# Antibody mutations against an immunity protein 35 domain-containing protein

The target is an immunity protein 35 domain-containing protein: MDFSKARRIAEAWVDIVTESNSELDRDLTITKPYGWMFCWNSKKFLADRTVEENALVGNVPIFIDRVNGELLCVGPFGLAGPRGVHWFAEYEASIPPARLLMTPEQPHWES

Starting antibody Fv (each chain numbered sequentially, with H: for heavy, L: for light and no prefix for target residues): VH: EVQLVQSGAEVKKPGSSVKVSCKASGGTFNTKGISWVRQAPGQGLEWMGAIIGIFGYINYAQKFQGRVTITADESTSTAYMELSSLRSEDTAVYYCARLLYGFSLMGYWGQGTLVTVSS VL: NFMLTQPHSVSESPGKTVTISCTRSSGDIGDDYVQWYQQRPGSAPTTVIYEDTKRRSGVPDRFSGSIDSSSNSASLTISGLKTEDEADYYCQSVDGDNEVLIFGGGTKLTVL

Co-folded model of the target and the binder:
Amino acid sequence: MDFSKARRIAEAWVDIVTESNSELDRDLTITKPYGWMFCWNSKKFLADRTVEENALVGNVPIFIDRVNGELLCVGPFGLAGPRGVHWFAEYEASIPPARLLMTPEQPHWES
Amino acid sequence: EVQLVQSGAEVKKPGSSVKVSCKASGGTFNTKGISWVRQAPGQGLEWMGAIIGIFGYINYAQKFQGRVTITADESTSTAYMELSSLRSEDTAVYYCARLLYGFSLMGYWGQGTLVTVSS
Amino acid sequence: NFMLTQPHSVSESPGKTVTISCTRSSGDIGDDYVQWYQQRPGSAPTTVIYEDTKRRSGVPDRFSGSIDSSSNSASLTISGLKTEDEADYYCQSVDGDNEVLIFGGGTKLTVL
């Protein structure tokens, strides 16, 4: 699976789940050899990040594995600085080592 | 501006239940980011549980598992906490708080609701 | 679950600096963000510090937070102490493995 397909899946998931009130926070996307983690928030917050009450809570990041196509929700505690590192360490321990050696595909948001 | 307004003080008998409401106003709010914290007289803050996010994750502190129920009504922007089988040691101020930044921060707090359990 | 241990009370004179510690009993203090709340008598808590070191909007810069991996602790430091800083202070963190929030026992700050 390439980034373009993963992006479409993530955008569709967020659009459906939030009834079009949210979108991907593109700059927070995490790229790994084996996939991408997509962050998202309300459209209102992304338009004006200074209004903190517009920021969603429990807007769990979604990880898409490029090899097997799984979509995983990180859980409400999964990202926010230090905790995110532990999620990736646990995930990497659960997958074949060969996936860690793949060439990562960087996000490309221009269409 | 985000504001959390809780229901009024209650006096309850042992063995009964109490249901505290927390109505949110202002900002882009959903009731699925509300934490509940209590404080017995002269004591520290004690986390009870939370309802989190679009999926409606509900987590309870082990101490309250089986006695606490947290719910939300999106149509009225109101969260609820119900504590059953009340005992005198449940006498406390009960706070609701809005979570920010992915569950780590209780950024807005209600005014508190005193629940007194006495015979 | 881990515990967060705070001193029961601290006191200091106006204009001085006080540090309130918050020691984590198991796991690494750096694994989960630490928040600090201030509570005056009869009032709800308010946030002072979040995500270890960030001040909440409206909090004076004489309040600061820090993490010390060697002692497995977080600290709230208040410089230029004022009588209005007299309050109870709570640290709070997240137990990500058990999906719960943890409060420290609280510290009463007295400004003499």
């Amino acid at each position: 699976m390439d980034f373009s397909k993963a992006r479409r899946i993530a955008e569709a998931w967020v659009d459906i789940v939030t009834e079009s009130n949210s979108e991907l926070d593109r700059d927070l996307t995490i790229t790994k050899p084996y996939g991408w983690m997509f962050c998202w928030n309300s459209k209102k917050f992304l338009a004006d990040r200074t209004v903190e009450e517009n920021a969603l809570v429990g807007n769990v990041p979604i990880f898409i594995d490029r090899v097997n196509g799984e979509l995983l929700c990180v859980g409400p505690f999964g990202l926010a600085g230090p905790r995110g590192v532990h999620w990736f360490a646990e995930y990497e321990a659960s997958i074949p080592p060969a996936r860690l050696l793949m060439t990562p595909e960087q996000p490309h948001w221009e269409s | 501006e985000v504001q959390l307004v809780q229901s009024g003080a209650e006096v309850k008998k042992p063995g009964s239940s109490v249901k505290v409401s927390c109505k949110a106003s202002g900002g882009t709010f959903n009731t699925k980011g509300i934490s509940w914290v209590r404080q017995a007289p002269g004591q520290g803050l004690e986390w009870m549980g939370a309802i989190i996010g679009i999926f409606g994750y509900i987590n309870y502190a082990q101490k309250f598992q089986g006695r606490v129920t947290i719910t939300a009504d999106e149509s009225t922007s109101t969260a609820y906490m119900e504590l059953s089988s009340l005992r005198s040691e449940d006498t406390a101020v009960y706070y609701c708080a809005r979570l920010l930044y992915g569950f780590s921060l209780m950024g807005y707090w209600g005014q508190g609701t005193l629940v007194t359990v006495s015979s | 679950n881990f515990m967060l241990t705070q001193p029961h009370s601290v006191s200091e004179s106006p204009g001085k600096t006080v540090t309130i510690s918050c020691t984590r009993s198991s796991g690494d203090i750096g694994d989960d963000y630490v928040q600090w709340y201030q509570q005056r008598p009869g009032s709800a808590p308010t946030t002072v510090i979040y995500e270890d070191t960030k001040r909440r909007s409206g909090v004076p810069d004489r309040f600061s937070g820090s993490i010390d991996s060697s002692s497995n602790s977080a600290s709230l430091t208040i410089s230029g102490l004022k009588t209005e800083d007299e309050a109870d202070y709570y640290c709070q963190s997240v137990d990500g493995d058990n999906e719960v929030l943890i409060f420290g026992g609280g510290t009463k700050l007295t400004v003499l």

All structures and binding outcomes here are predicted by a model rather than measured in an assay.

1. What do H:G33A and L:Y33F do to the starting antibody? They are expected to leave affinity about the same, so the parent sequence stays. In CDR-H1, alanine packs against V57, which glycine only grazes. In CDR-L1, phenylalanine keeps G81 and P82 but loses A80, suggesting that the tyrosine hydroxyl matters little here.

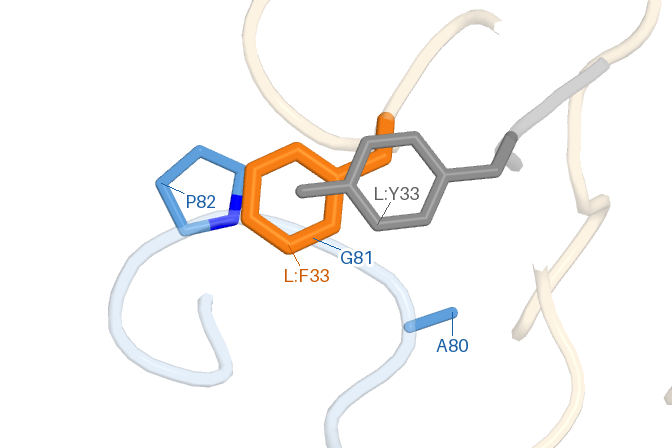
L:Y33F beside A80, G81 and P82, with the old side chain gray, the new one orange and target residues blue. Each close-up shows one of several predicted models, with close polar atoms joined by dashes; the description keeps to bonds found in a majority of the models.

2. How does a mutant with H:F55Y and L:Y33P compare? Predicted affinity falls, and the mutant is dropped. Tyrosine in CDR-H2 loosens the packing on V60, while proline retains A80 but gives up G81 and P82. Either a hydroxyl on a nonpolar surface or the missing light-chain aromatic ring could be responsible.

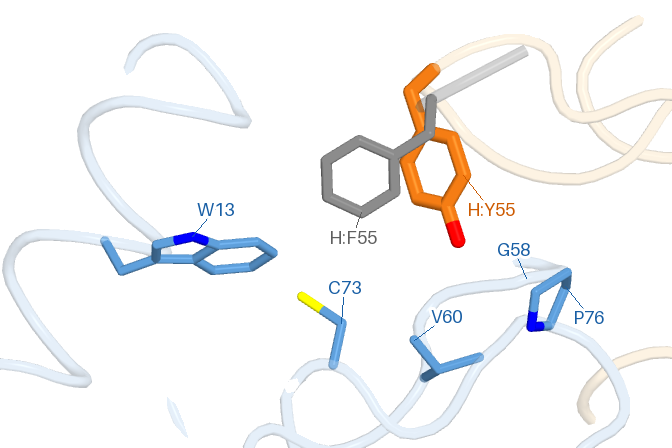
H:F55Y with target residues W13, G58, V60 and P76.

3. What about H:F55M alone? Little change in affinity is expected, and the parent sequence stands. Methionine loses V60 and finds no lasting partner, while L:D32 picks up H86. The phenylalanine's packing appears dispensable in this setting.

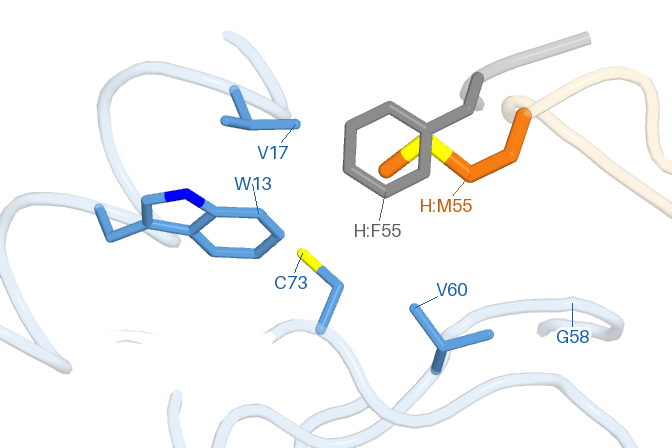
H:F55M with target residues W13, V17, G58 and V60.

4. What follows from H:T28H with L:G96E? The pair is expected to be neutral for affinity and is not kept. Histidine in CDR-H1 weakens the contact with N54, whereas glutamate in CDR-L3 reaches F77, G78 and H86, where glycine merely brushes F77. H:F55 trades V60 for V17. These gains and losses may cancel.

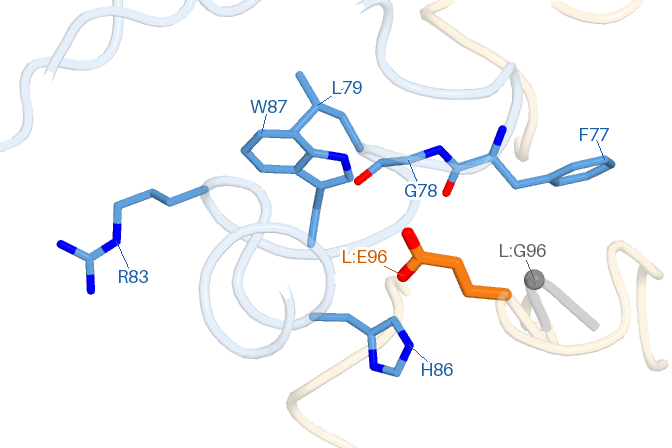
L:G96E with target residues F77, G78 and H86.

5. Do H:F103Y and L:D32E alter binding? Predicted affinity hardly moves, so neither is adopted. The CDR-H3 ring extends its packing from F77 to G58 and P76, and the longer CDR-L1 acid hydrogen-bonds to the G81 backbone. The contacts do not explain why these additions bring no benefit.

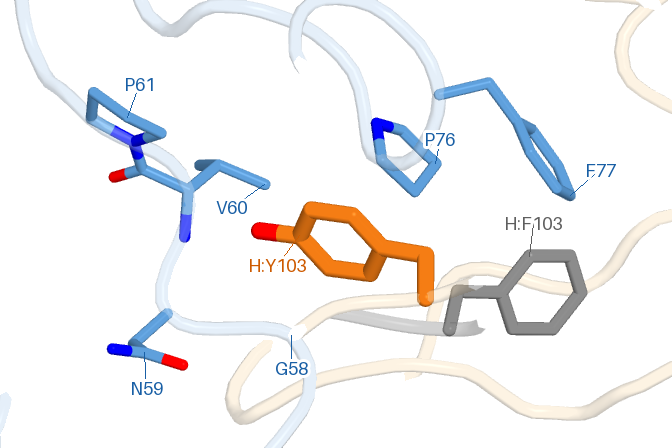
H:F103Y with target residues G58, P76 and F77.

6. What happens with L:D32Y alone? It is expected to enhance affinity and enters the parent sequence. Aspartate only skims P82, but tyrosine packs against A80 and H86. A broad ring probably covers this surface better than a short acid does. Elsewhere, H:F55 gains V17 and H:I52 loses P76.

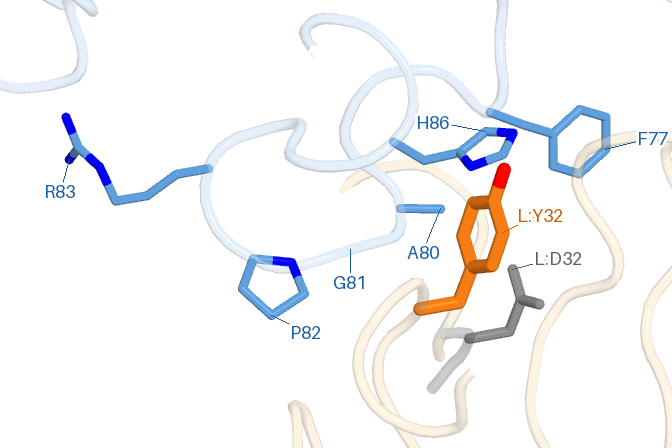
L:D32Y with target residues A80, P82 and H86.

7. How does that parent sequence respond to H:S104P and L:E99K? Enhanced affinity is predicted, and both mutations carry forward. Proline in CDR-H3 firms up a faint contact with A80, and lysine in CDR-L3 lies against F77 just as glutamate does. H:I52, H:I54 and H:N59 gain packing on P76, W40 and F77, respectively, although H:F103 loses P76 and L:D31 loses H86. A stiffer loop or the charge reversal may help, but their effects cannot be separated.

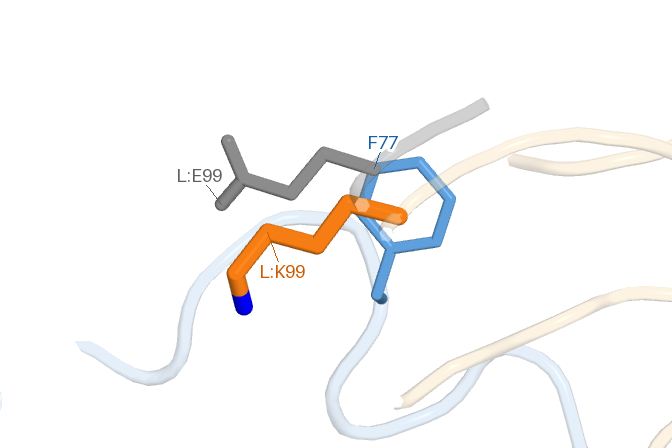
L:E99K with target residue F77.

8. What is the effect of H:G102F with L:D97P? Together they are expected to reduce affinity and are discarded. Phenylalanine in CDR-H3 meets L79, replacing glycine's light touch on L56 and V57. Proline in CDR-L3 removes an acid near E90, but also its hydrogen bond to H86, and H:Y108 loses its bond to E52. The lost bonds, or altered loop shapes, may outweigh the new packing.

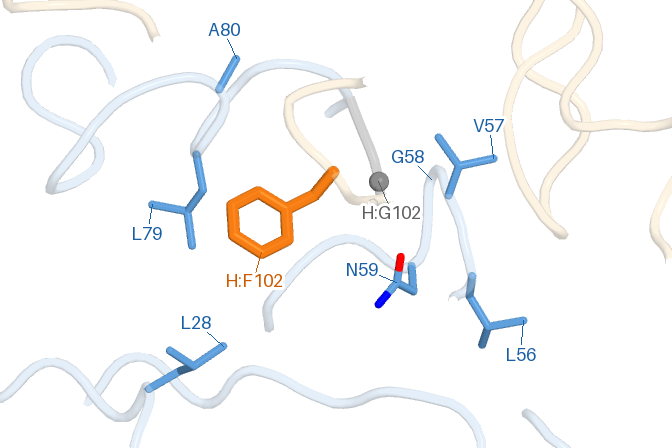
H:G102F with target residues L56, V57 and L79.

9. Where do H:F55L and H:R98G leave the antibody? Its predicted affinity is about level, and the parent sequence is retained. Leucine keeps V60 and exchanges V17 and W40 for G58 and P76. H:R98 in CDR-H3 has only glancing contacts with E53, A55 and V57 at this stage, so there may be little to lose.

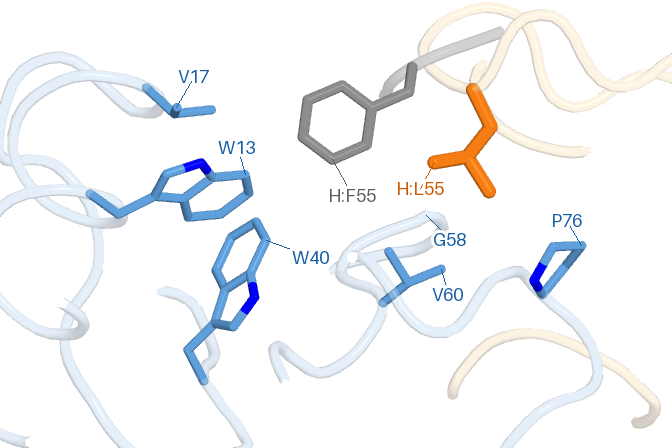
H:F55L with target residues V17, W40, G58, V60 and P76.

10. How do H:N59S and L:D31Y fare? No appreciable affinity change is expected, and neither is taken forward. Tyrosine in CDR-L1 adds H86 to the existing V85 contact, while the shorter serine in CDR-H2 nearly lets go of F77. One may offset the other.

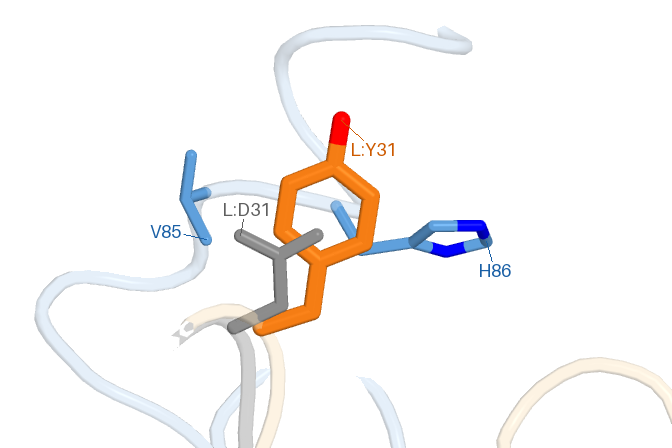
L:D31Y with target residues V85 and H86.

11. What if H:G33W accompanies H:F103I? This mutant is expected to reduce affinity sharply and is rejected. Tryptophan packs against V57 and G58 and bonds to the V57 backbone, but isoleucine loses F77, as does H:N59. Although H:P104 and L:L101 now reach F77, they may be poor substitutes for the aromatic ring. Crowding by tryptophan is also possible.

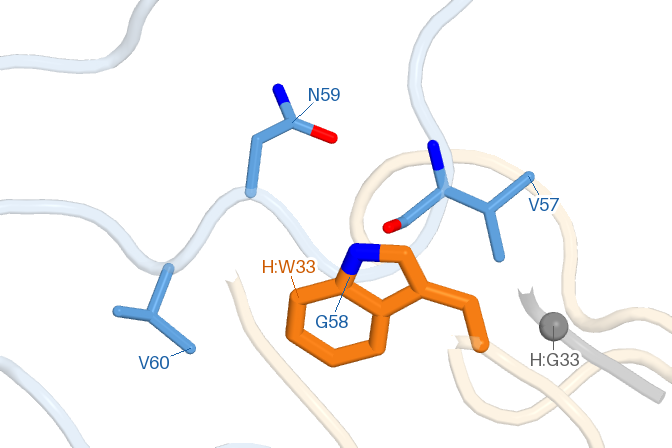
H:G33W with target residues V57, G58, N59 and V60.

12. What comes of H:G33D and H:Y101M? Lower affinity is predicted, so the parent sequence remains. Aspartate, like glycine, scarcely reaches V57. In CDR-H3, tyrosine packs against F45, E52 and A55 and hydrogen-bonds to E52, whereas methionine keeps only the E52 packing. H:Y108 also loses its E52 bond. Depriving that acid of partners is a plausible cost, as is placing a charge beside V57.

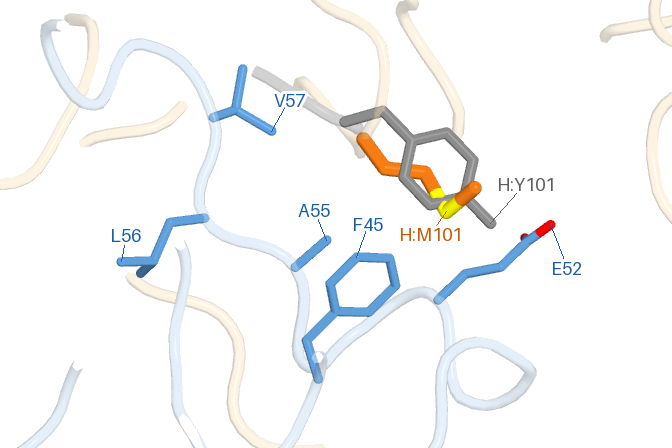
H:Y101M with target residues F45, E52 and A55.

13. How do H:L99F and H:Y101R affect binding? They are expected to enhance affinity, and the mutant becomes the parent sequence. Phenylalanine in CDR-H3 preserves leucine's V57 contact. Arginine gives up F45 and A55 but forms a salt bridge with E52, which loses H:Y108 and L:R56 as partners. H:T31 gains packing on L56 and a backbone hydrogen bond with V57, and H:K32 bonds to the E52 backbone. Charge pairing and a better-seated CDR-H1 may both contribute, though neither mutation is tested alone.

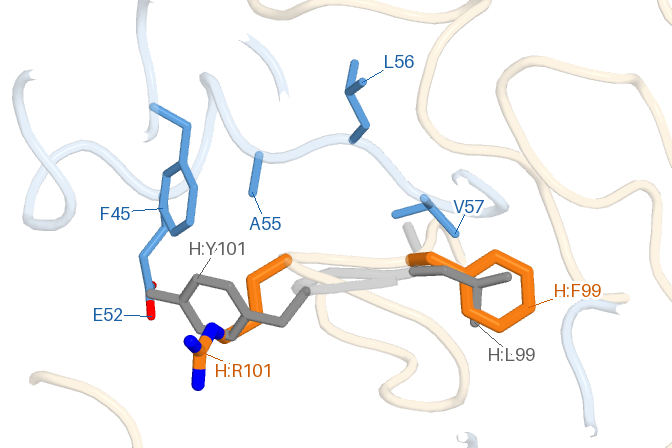
H:Y101R and H:L99F with target residues F45, E52, A55 and V57.

14. What results from H:K32H with L:V94M? A large drop in predicted affinity rules the pair out. Methionine in CDR-L3 touches F77 and A80, as valine does. Histidine, however, loses lysine's packing on E53 and its hydrogen bonds to the E52 and A55 backbones. The backbone bonds from H:T31 and H:I54 to V57 vanish too, though L:R56 regains E52. This points toward the lysine's loss without isolating it.

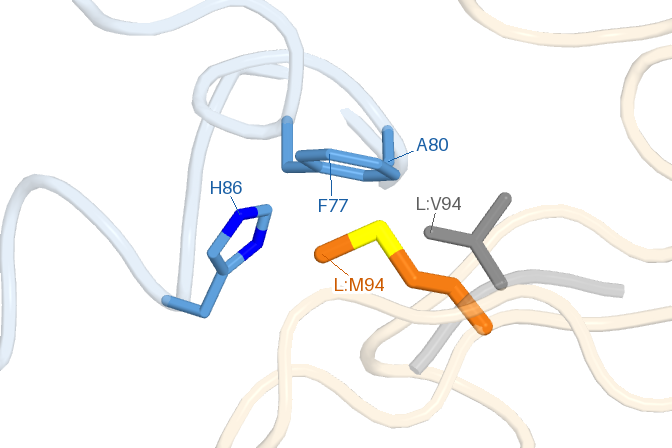
L:V94M with target residues F77, A80 and H86.

15. What does H:F103Y do alone in the current parent sequence? It is expected to reduce affinity and is set aside. The ring leaves P76 and F77 for L79 while keeping A80, and H:T31 and H:K32 lose their bonds to V57 and E52, respectively. In mutant 5, this tyrosine contacts P76 and F77 as part of a neutral pair, so room for the hydroxyl seems to depend on the surrounding sequence.

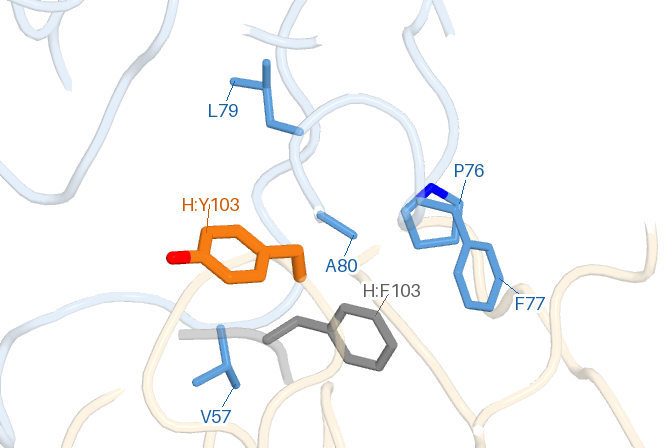
H:F103Y with target residues P76, F77, L79 and A80.

16. How does the antibody take L:G30H and L:Y33R? Affinity is expected to fall steeply, and neither mutation is retained. Histidine loses glycine's faint P82 contact. Arginine just grazes A80, whereas tyrosine covers A80, G81 and P82 and shares a backbone hydrogen bond with A80. The antibody shifts on the target and its CDR-H1 contacts rearrange, suggesting that CDR-L1 helps set the whole orientation.

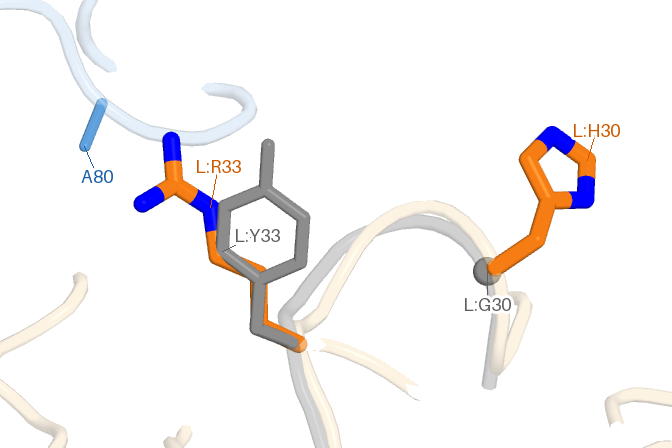
L:Y33R and L:G30H with target residue A80, the old antibody overlaid on the new pose.

The best design overall is mutant 13, which carries L:D32Y, H:S104P, L:E99K, H:L99F and H:Y101R. Together these are expected to enhance affinity greatly over the start, and the interface is modelled with confidence.

Its sequence is: VH: EVQLVQSGAEVKKPGSSVKVSCKASGGTFNTKGISWVRQAPGQGLEWMGAIIGIFGYINYAQKFQGRVTITADESTSTAYMELSSLRSEDTAVYYCARFLRGFPLMGYWGQGTLVTVSS VL: NFMLTQPHSVSESPGKTVTISCTRSSGDIGDYYVQWYQQRPGSAPTTVIYEDTKRRSGVPDRFSGSIDSSSNSASLTISGLKTEDEADYYCQSVDGDNKVLIFGGGTKLTVL

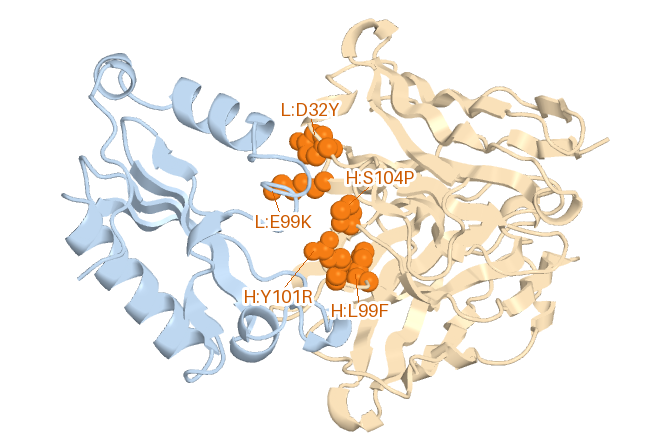
The final complex, with the target pale blue, the antibody pale orange and side chains that differ from the start as orange spheres.

What does this target want from a binder? Near E52 and E53, the predictions favor long, positive side chains: H:R101 for a salt bridge and H:K32 for hydrogen bonds to the target backbone. H:R98 pairs with E53, although its removal is tolerated in an earlier background. At V57, they favor nonpolar packing from H:F99 and backbone pairing with H:T31 and H:I54.

From P76 to H86, they favor aromatic rings: H:F103 on P76, F77 and A80, L:Y33 along A80 to P82, and L:Y32 on A80 and H86, the only gain traced to a single mutation. H:P104 and L:K99 are favored as a pair, while H:F55 appears replaceable by methionine or leucine.

The predictions disfavor tyrosine at H:103 in the final background. With less certainty, because the mutations come in pairs, they also argue against removing the aromatic ring at L:33 or H:103, replacing H:K32, putting methionine at H:101, placing tryptophan or aspartate at H:33, and combining H:G102F with L:D97P. Added contacts alone do not reliably raise predicted affinity.